# An antibody against a Bacillaceae transcriptional regulator

One lysine stands out on this target, a transcriptional regulator from Bacillaceae: the starting antibody Fv gathers all its light-chain contact residues around it. The heavy chain covers neighbouring helices and a lysine-rich tail. Every structure here is a computer model, and every effect on binding is predicted from those models, not measured.

Target sequence: MYYYGERKPLKERMEEKEKEILGVIAKLLKKGNHPPSVREITRAAGMNSTSTTFEYLKRLQKKGLIDWEPKKIRTLKIIKKESSAE

Starting antibody: VH: EVQLQQSGAELVKPGASVKISCKASGYRFAIYIMNWVKQSRGKSLEWIGYIEPVFDSTNYNQRFKGKATLTVDKSSSTAYIQLNSLTSEDSAVYYCARGTIAKGNAMDYWGQGTSVTVSS VL: DIVMTQTTSSLSASLGDRVTISCRASQDIDDDLNWYQQKPDGTVKLLLYYASRLQSGVPSRFSGSGSGTDYSLTISNLEPEDIATYYCQQTYKTPYTFGGGTKLEIK

Computed backbone of the complex, before any changes:
Amino acid sequence: MYYYGERKPLKERMEEKEKEILGVIAKLLKKGNHPPSVREITRAAGMNSTSTTFEYLKRLQKKGLIDWEPKKIRTLKIIKKESSAE
Amino acid sequence: EVQLQQSGAELVKPGASVKISCKASGYRFAIYIMNWVKQSRGKSLEWIGYIEPVFDSTNYNQRFKGKATLTVDKSSSTAYIQLNSLTSEDSAVYYCARGTIAKGNAMDYWGQGTSVTVSS
Amino acid sequence: DIVMTQTTSSLSASLGDRVTISCRASQDIDDDLNWYQQKPDGTVKLLLYYASRLQSGVPSRFSGSGSGTDYSLTISNLEPEDIATYYCQQTYKTPYTFGGGTKLEIK
């Protein structure tokens, strides 16, 4: 719902999209046998641009929520432990 | 190695407030959600809400809006729940429980629980 | 709110038995179904998530099955430490909700 035509701050709007994309990634990983591609994430999130999707993936990675091997997006994973046990 | 250590039992009067702490260790605090769960004596578990430190955001069960306030101190890896305007119906054990979207927000590690008794 | 129903509130079985605990959701929850064990001293542990995925450190005699609205937890070869109350929980949609619990006693 709008407040008097105001928009949420840019940071908050971007973080809402980050959470949405993180949820899409989790759903794809739950159902699939392999990490999703940027294209699969873009489609599942209802977005039009793989480059825009990838920018959000980099933001999530910088926050430590996801990771992948360089140049291998098909190694995408959601970070679930930091301890030496994992 | 993942541990959630809660503050001790509370005996309080009706109308008072209480603040329970949950000190986390053994993992990167900021990127996991922290849930709070209530269990009245002899009853099932009831989800109060969670807080997401990385996004500075909360999600509350509507039944606990106005009753409970969830906060974190990232520098000390500690989550808090404040319960206001206490009545005998708030007497329960309160748990903190960590969650991760990688497990569909299942609560994979729990604190030991904190007993709150509201006496007349 | 999604209502989680465990129709059996109490269950008695012998050591070595196989028991099955049922859980029904009031709508499809897409396998976002978790199982917890609460010991008599109040300690709570995750057993299974995504309906059938085993949490680290949980013995393989615990297993989960089901889909849609109907789920179950199976405990094979019951041991004395399995005396506990078992709760299902959905994390498909907030507010997250728990079943009423099934208390397991070993006779």

That lysine is target K30; numbering runs sequentially along each chain. Each mutant is compared with the parent, the best design so far, which changes only when a mutant beats it.

## Heavy-chain loops and their light-chain neighbours

Q: Heavy-chain T100, in CDR-H3, grazes target I79. Would T100L likely compromise the antibody's hold?

A: Yes, severely, by prediction. No reliable pose emerges, so contacts cannot explain the loss.

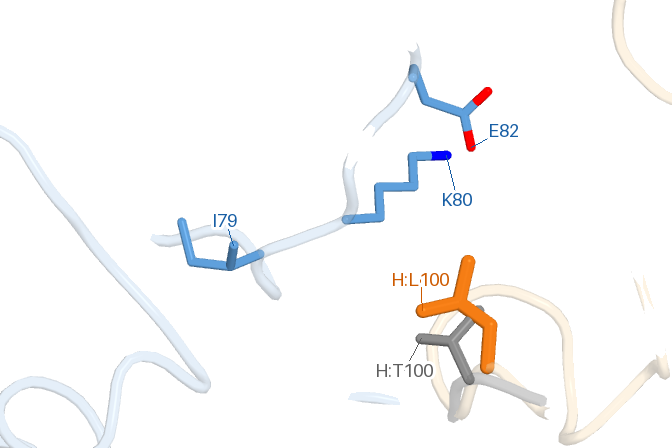
Heavy-chain T100L near target I79, K80 and E82, with the old side chain gray, the new orange and the target blue. Each close-up shows one of several predicted models, with close polar atoms joined by dashes; only those that persist from model to model count as bonds in the text.

Q: Heavy-chain I101 packs against target L22, A26 and I78. Light-chain D32 forms a salt bridge with target K30, while light-chain S56 has no steady partner. What verdict would you give I101V, D32V and S56K together?

A: Unfavourable; predicted binding falls. V101 no longer reaches A26, V32 cannot pair with K30's charge, and K56 only brushes target E82 and S83. Either lost contact could be responsible.

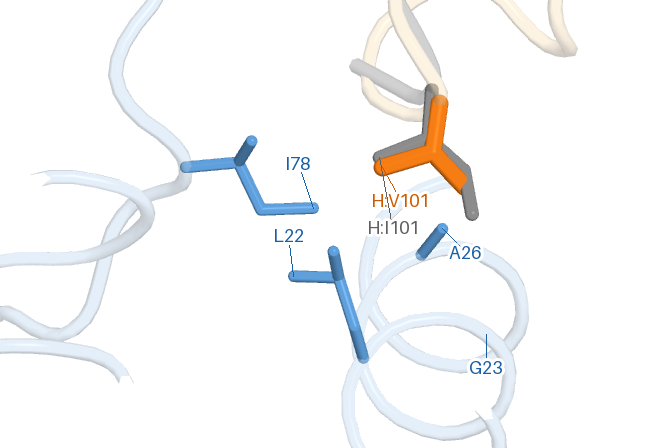
Heavy-chain I101V beside target L22, A26 and I78.

Q: Heavy-chain V54, in CDR-H2, rests on target K63 and L65. Would V54E bind less well than the parent?

A: No, about as well, the model suggests. However, the pose changes and E54 finds no lasting partner, so this says little about glutamate in the original arrangement.

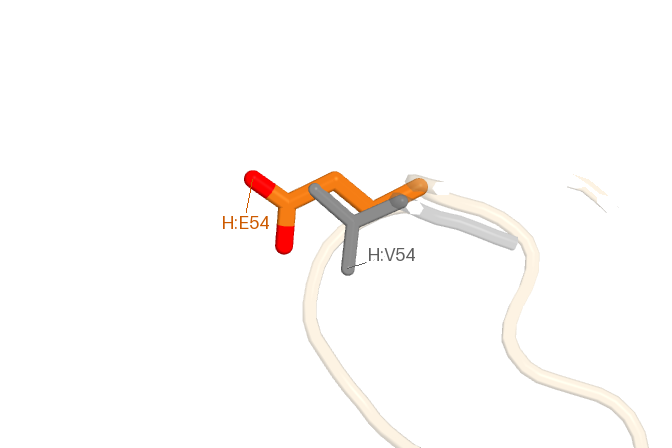
Heavy-chain V54E, with the old binder laid onto the new pose.

Q: Heavy-chain Y27 has no steady contact, heavy-chain I31 lies against target G64, L65 and I79, and light-chain Y50 leans on target K30. Would combining Y27F, I31Y and Y50T weaken the hold?

A: Yes, a large loss is predicted, with no trustworthy pose. Crowding at 31 or losing the ring beside K30 might contribute, but neither is isolated.

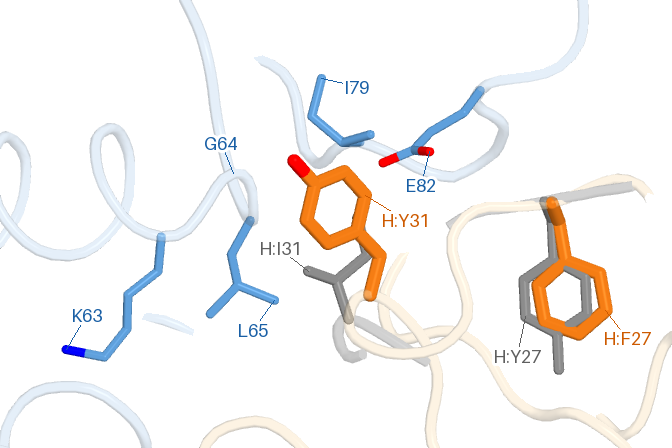
Heavy-chain I31Y and Y27F, overlaid near target K63, G64, L65, I79 and E82.

Q: Heavy-chain S57 hydrogen-bonds to target K19. How would you judge S57G?

A: Very unfavourable; computed binding drops sharply. The model settles on no pose. Glycine removes the hydroxyl and adds backbone freedom, either of which could unsettle CDR-H2.

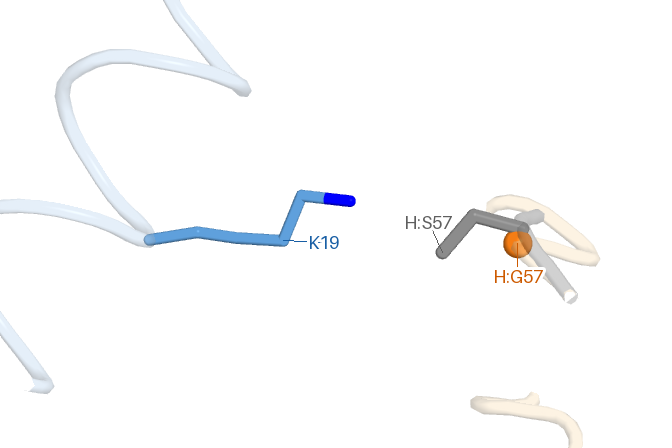
Heavy-chain S57G, overlaid beside target K19.

Q: In the heavy chain, I31 contacts target G64, L65 and I79, D56 lacks a steady partner, and A102 touches target I78 and K80. Would I31L, D56G and A102L together bind less well than the parent?

A: Yes, far less well, by prediction. Without a dependable pose, the cause stays unclear.

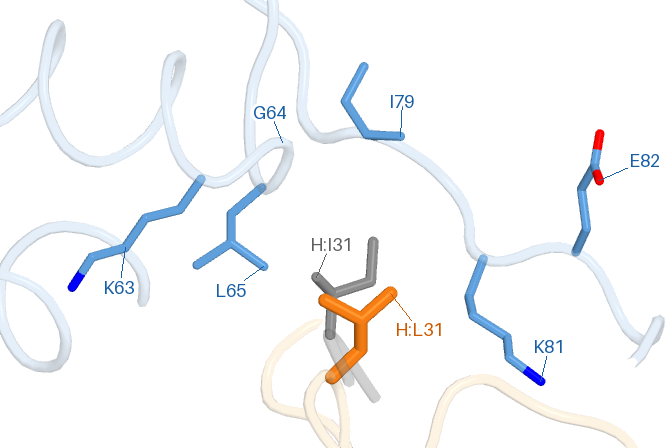
Heavy-chain I31L near target K63, G64, L65 and I79.

Q: Heavy-chain F55 nestles among target E15, K19, K63 and L65. Would F55Y compromise the hold?

A: Unlikely; the hold is expected to tighten, and this mutant becomes the parent. Tyrosine keeps that packing and adds a hydrogen bond to target E18, probably because its hydroxyl suits the site's polar rim. Elsewhere, heavy-chain Y109 gains a bond to the backbone of target S83, while heavy-chain V54 leaves L65.

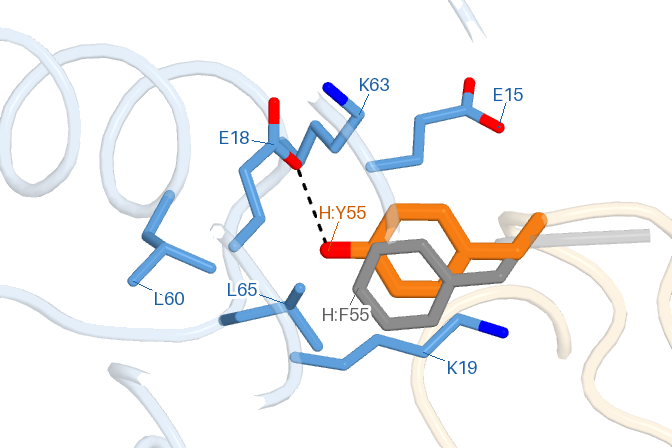
Heavy-chain F55Y among target E15, E18, K19, K63 and L65.

## CDR-H3 between helix and tail

Q: Heavy-chain G104 makes no steady contact. What is your verdict on G104L?

A: Unfavourable; modelled binding declines. Leucine reaches target A26, K27 and K30, but heavy-chain I31, Y32 and R98 lose contacts with target G64, K80 and K81, respectively. The bulk seems to shift the antibody, costing more than it adds.

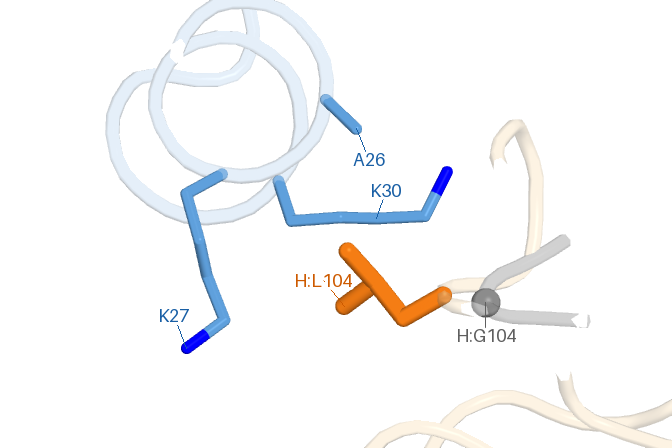
Heavy-chain G104L beside target A26, K27 and K30.

Q: Heavy-chain T100 still only skims target I79. Would T100Y bind less well than the parent?

A: Yes, the prediction is weaker binding. Y100 hydrogen-bonds to the I79 backbone, but heavy-chain Y27, I31 and Y32 lose their packing on target K81, I79 and K80. In this setting, the ring may draw the tail away from CDR-H1.

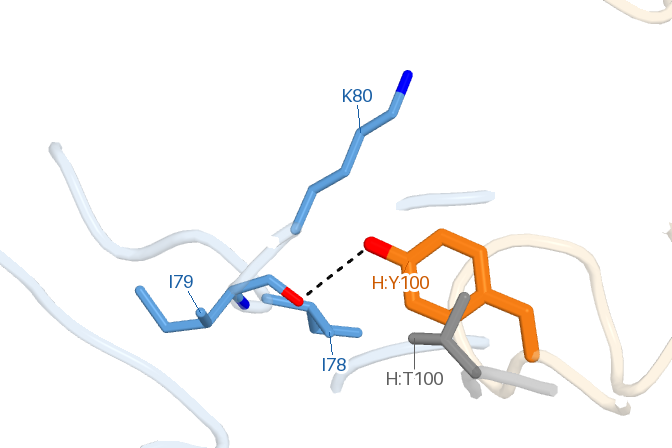
Heavy-chain T100Y near target I78, I79 and K80.

Q: Heavy-chain E52 forms a salt bridge with target K19, heavy-chain T100 grazes target I79, and heavy-chain K103 pairs with target E82. Would E52F, T100Y and K103D together loosen the hold?

A: Unlikely; the hold would probably strengthen, and all three swaps enter the parent. F52 packs against target K19, L22 and L65. Y100 lies on target I78 and K81 and bonds to the backbone of I79 and K81, while D103 forms a salt bridge with K81. Heavy-chain V2, Y27 and R28 gain contacts farther along the tail, though heavy-chain I31 loses some packing.

Since T100Y alone is unfavourable, the gain presumably needs one or both companions. D103 may help position the tail for the ring.

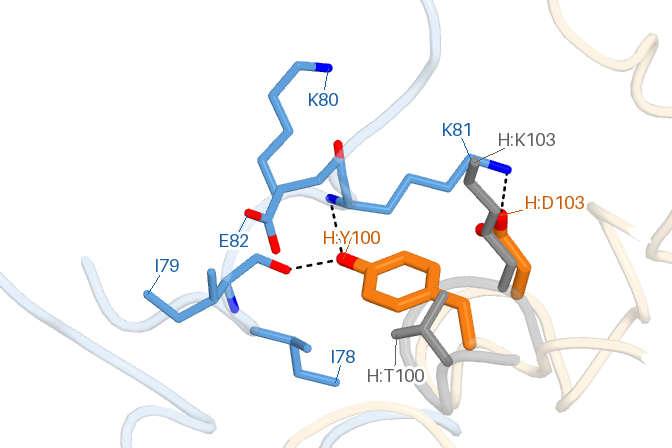
Heavy-chain T100Y and K103D along target I78 to E82.

Q: Heavy-chain Y100 now packs on target I78 and K81 and bonds to the tail's backbone. What verdict does Y100D deserve?

A: Unfavourable; predicted binding goes down. D100 hardly reaches target K80. Heavy-chain A102 and D103 pick up that lysine, while heavy-chain V2 and Y27 lose the tail's far end. The extra acid may pull the tail into a poorer arrangement.

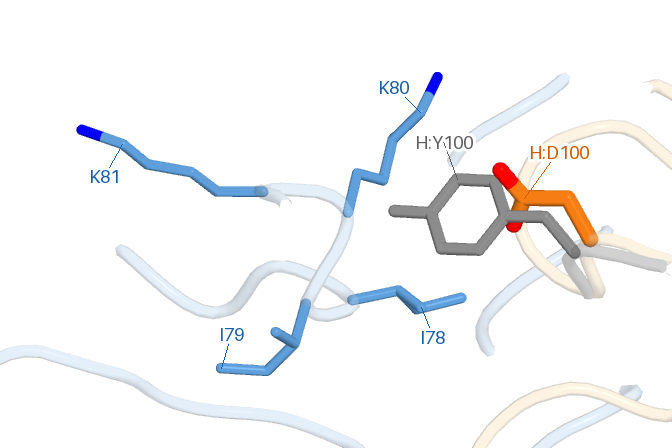
Heavy-chain Y100D near target I78 to K81.

Q: Would heavy-chain Y100P, which removes the same ring from target I78 and K81, bind less well than the parent?

A: No, about as well in the model. Proline makes no steady contact, and heavy-chain V2 and Y27 again lose the tail, so contacts do not explain the tie. Perhaps a stiffer loop compensates.

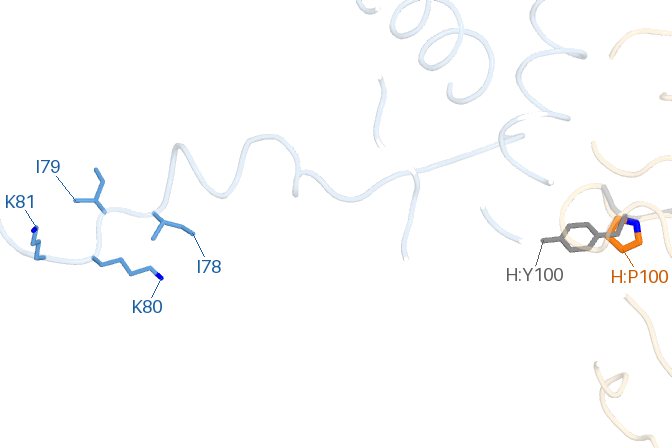
Heavy-chain Y100P near target I78 to K81.

## CDR-H2 and CDR-H3 across the site

Q: Heavy-chain Y55 bonds to target E18, heavy-chain Y100 lies along the tail, and heavy-chain D103 pairs with target K81. Would Y55F, Y100D and D103K together compromise the hold?

A: Yes, they likely would. F55 keeps its packing but loses the hydrogen bond, and neither D100 nor K103 holds the target. Y100D is unfavourable alone, so the other swaps' shares are uncertain.

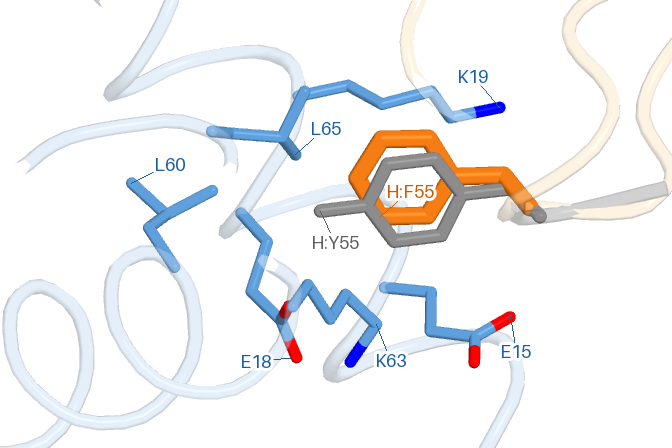
Heavy-chain Y55F among target E15, E18, K19, K63 and L65.

Q: How would you rate heavy-chain Y100W, replacing the tyrosine that contacts target I78, I79 and K81?

A: Neutral; computed binding is flat. Tryptophan packs against all three but makes neither backbone hydrogen bond, so broader packing may offset the loss. The parent keeps tyrosine.

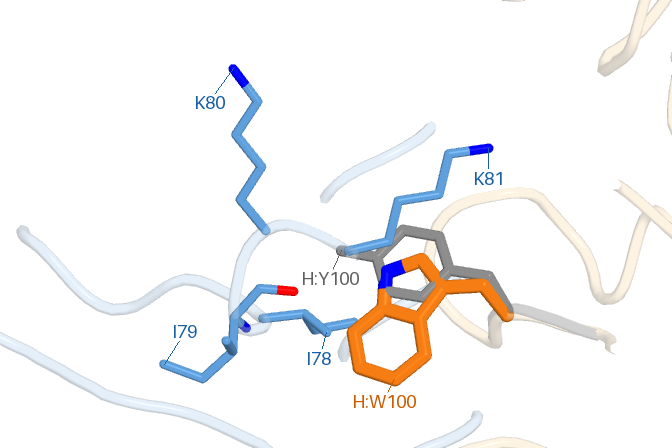
Heavy-chain Y100W along target I78 to K81.

Q: Heavy-chain Y55 contacts target E15, E18, K19, K63 and L65. Would Y55N bind less well than the parent?

A: Yes, predicted binding is much weaker, and no convincing pose appears. Asparagine can hydrogen-bond, but it probably cannot span the space that phenylalanine and tyrosine both fill.

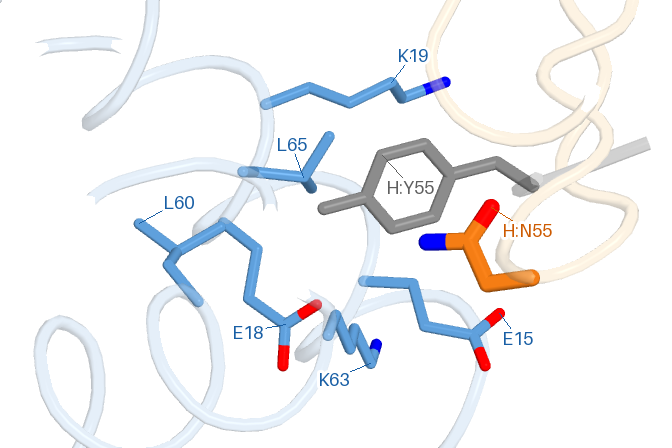
Heavy-chain Y55N near target E15, E18, K19, K63 and L65.

Q: Heavy-chain A102 touches target I78. Would A102E weaken the hold?

A: Unlikely; a firmer hold is predicted, making this the parent. E102 keeps I78, packs on and forms a salt bridge with target K80, and bonds to the backbone of target K81. Its length and negative charge seem to suit these lysines, outweighing the loss of heavy-chain F52's contact with target L22.

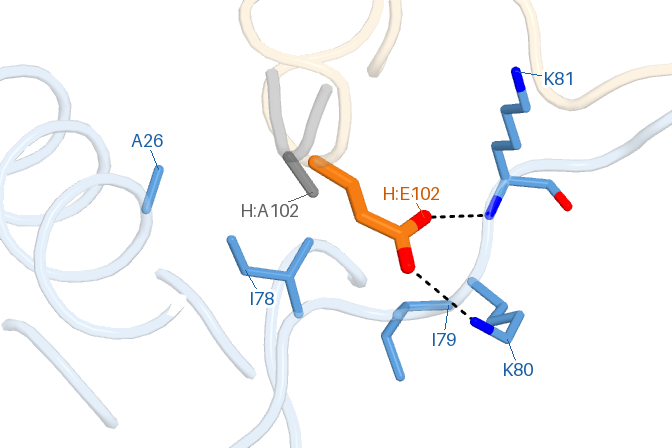
Heavy-chain A102E near target I78, K80 and K81.

## What this target wants

The best design carries heavy-chain E52F, F55Y, T100Y, A102E and K103D, with the light chain unchanged. Its modelled interface is confident, and it is predicted to bind far better than the start.

Final antibody: VH: EVQLQQSGAELVKPGASVKISCKASGYRFAIYIMNWVKQSRGKSLEWIGYIFPVYDSTNYNQRFKGKATLTVDKSSSTAYIQLNSLTSEDSAVYYCARGYIEDGNAMDYWGQGTSVTVSS VL: DIVMTQTTSSLSASLGDRVTISCRASQDIDDDLNWYQQKPDGTVKLLLYYASRLQSGVPSRFSGSGSGTDYSLTISNLEPEDIATYYCQQTYKTPYTFGGGTKLEIK

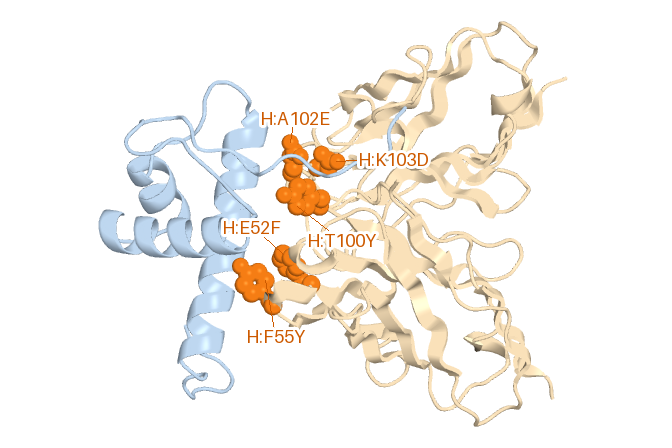
The final complex, with the target pale blue, the antibody pale orange and the changed side chains as orange spheres.

On the helices, the predictions favor an aromatic ring at heavy-chain 55, preferably tyrosine to reach target E18, and serine at heavy-chain 57 for target K19. Heavy-chain F52 also packs on K19, though its benefit is never isolated.

Along the tail, they favor glutamate at heavy-chain 102 facing target K80 and, less certainly, aspartate at 103 facing target K81. Heavy-chain 100 depends on context: with F52 and D103 present, tyrosine, tryptophan and proline fare alike, while aspartate does worse.

The best model also retains hydrophobic heavy-chain I31 and I101, and surrounds target K30 with light-chain D30, D32 and Y50. Swaps at these positions, where tried, come only in groups, so the case for keeping each is indirect.

The predictions argue against asparagine at heavy-chain 55, glycine at 57, leucine at 104, and leucine or tyrosine at 100 without supporting changes. They favor new contacts that fit alongside the existing grip on helices and tail.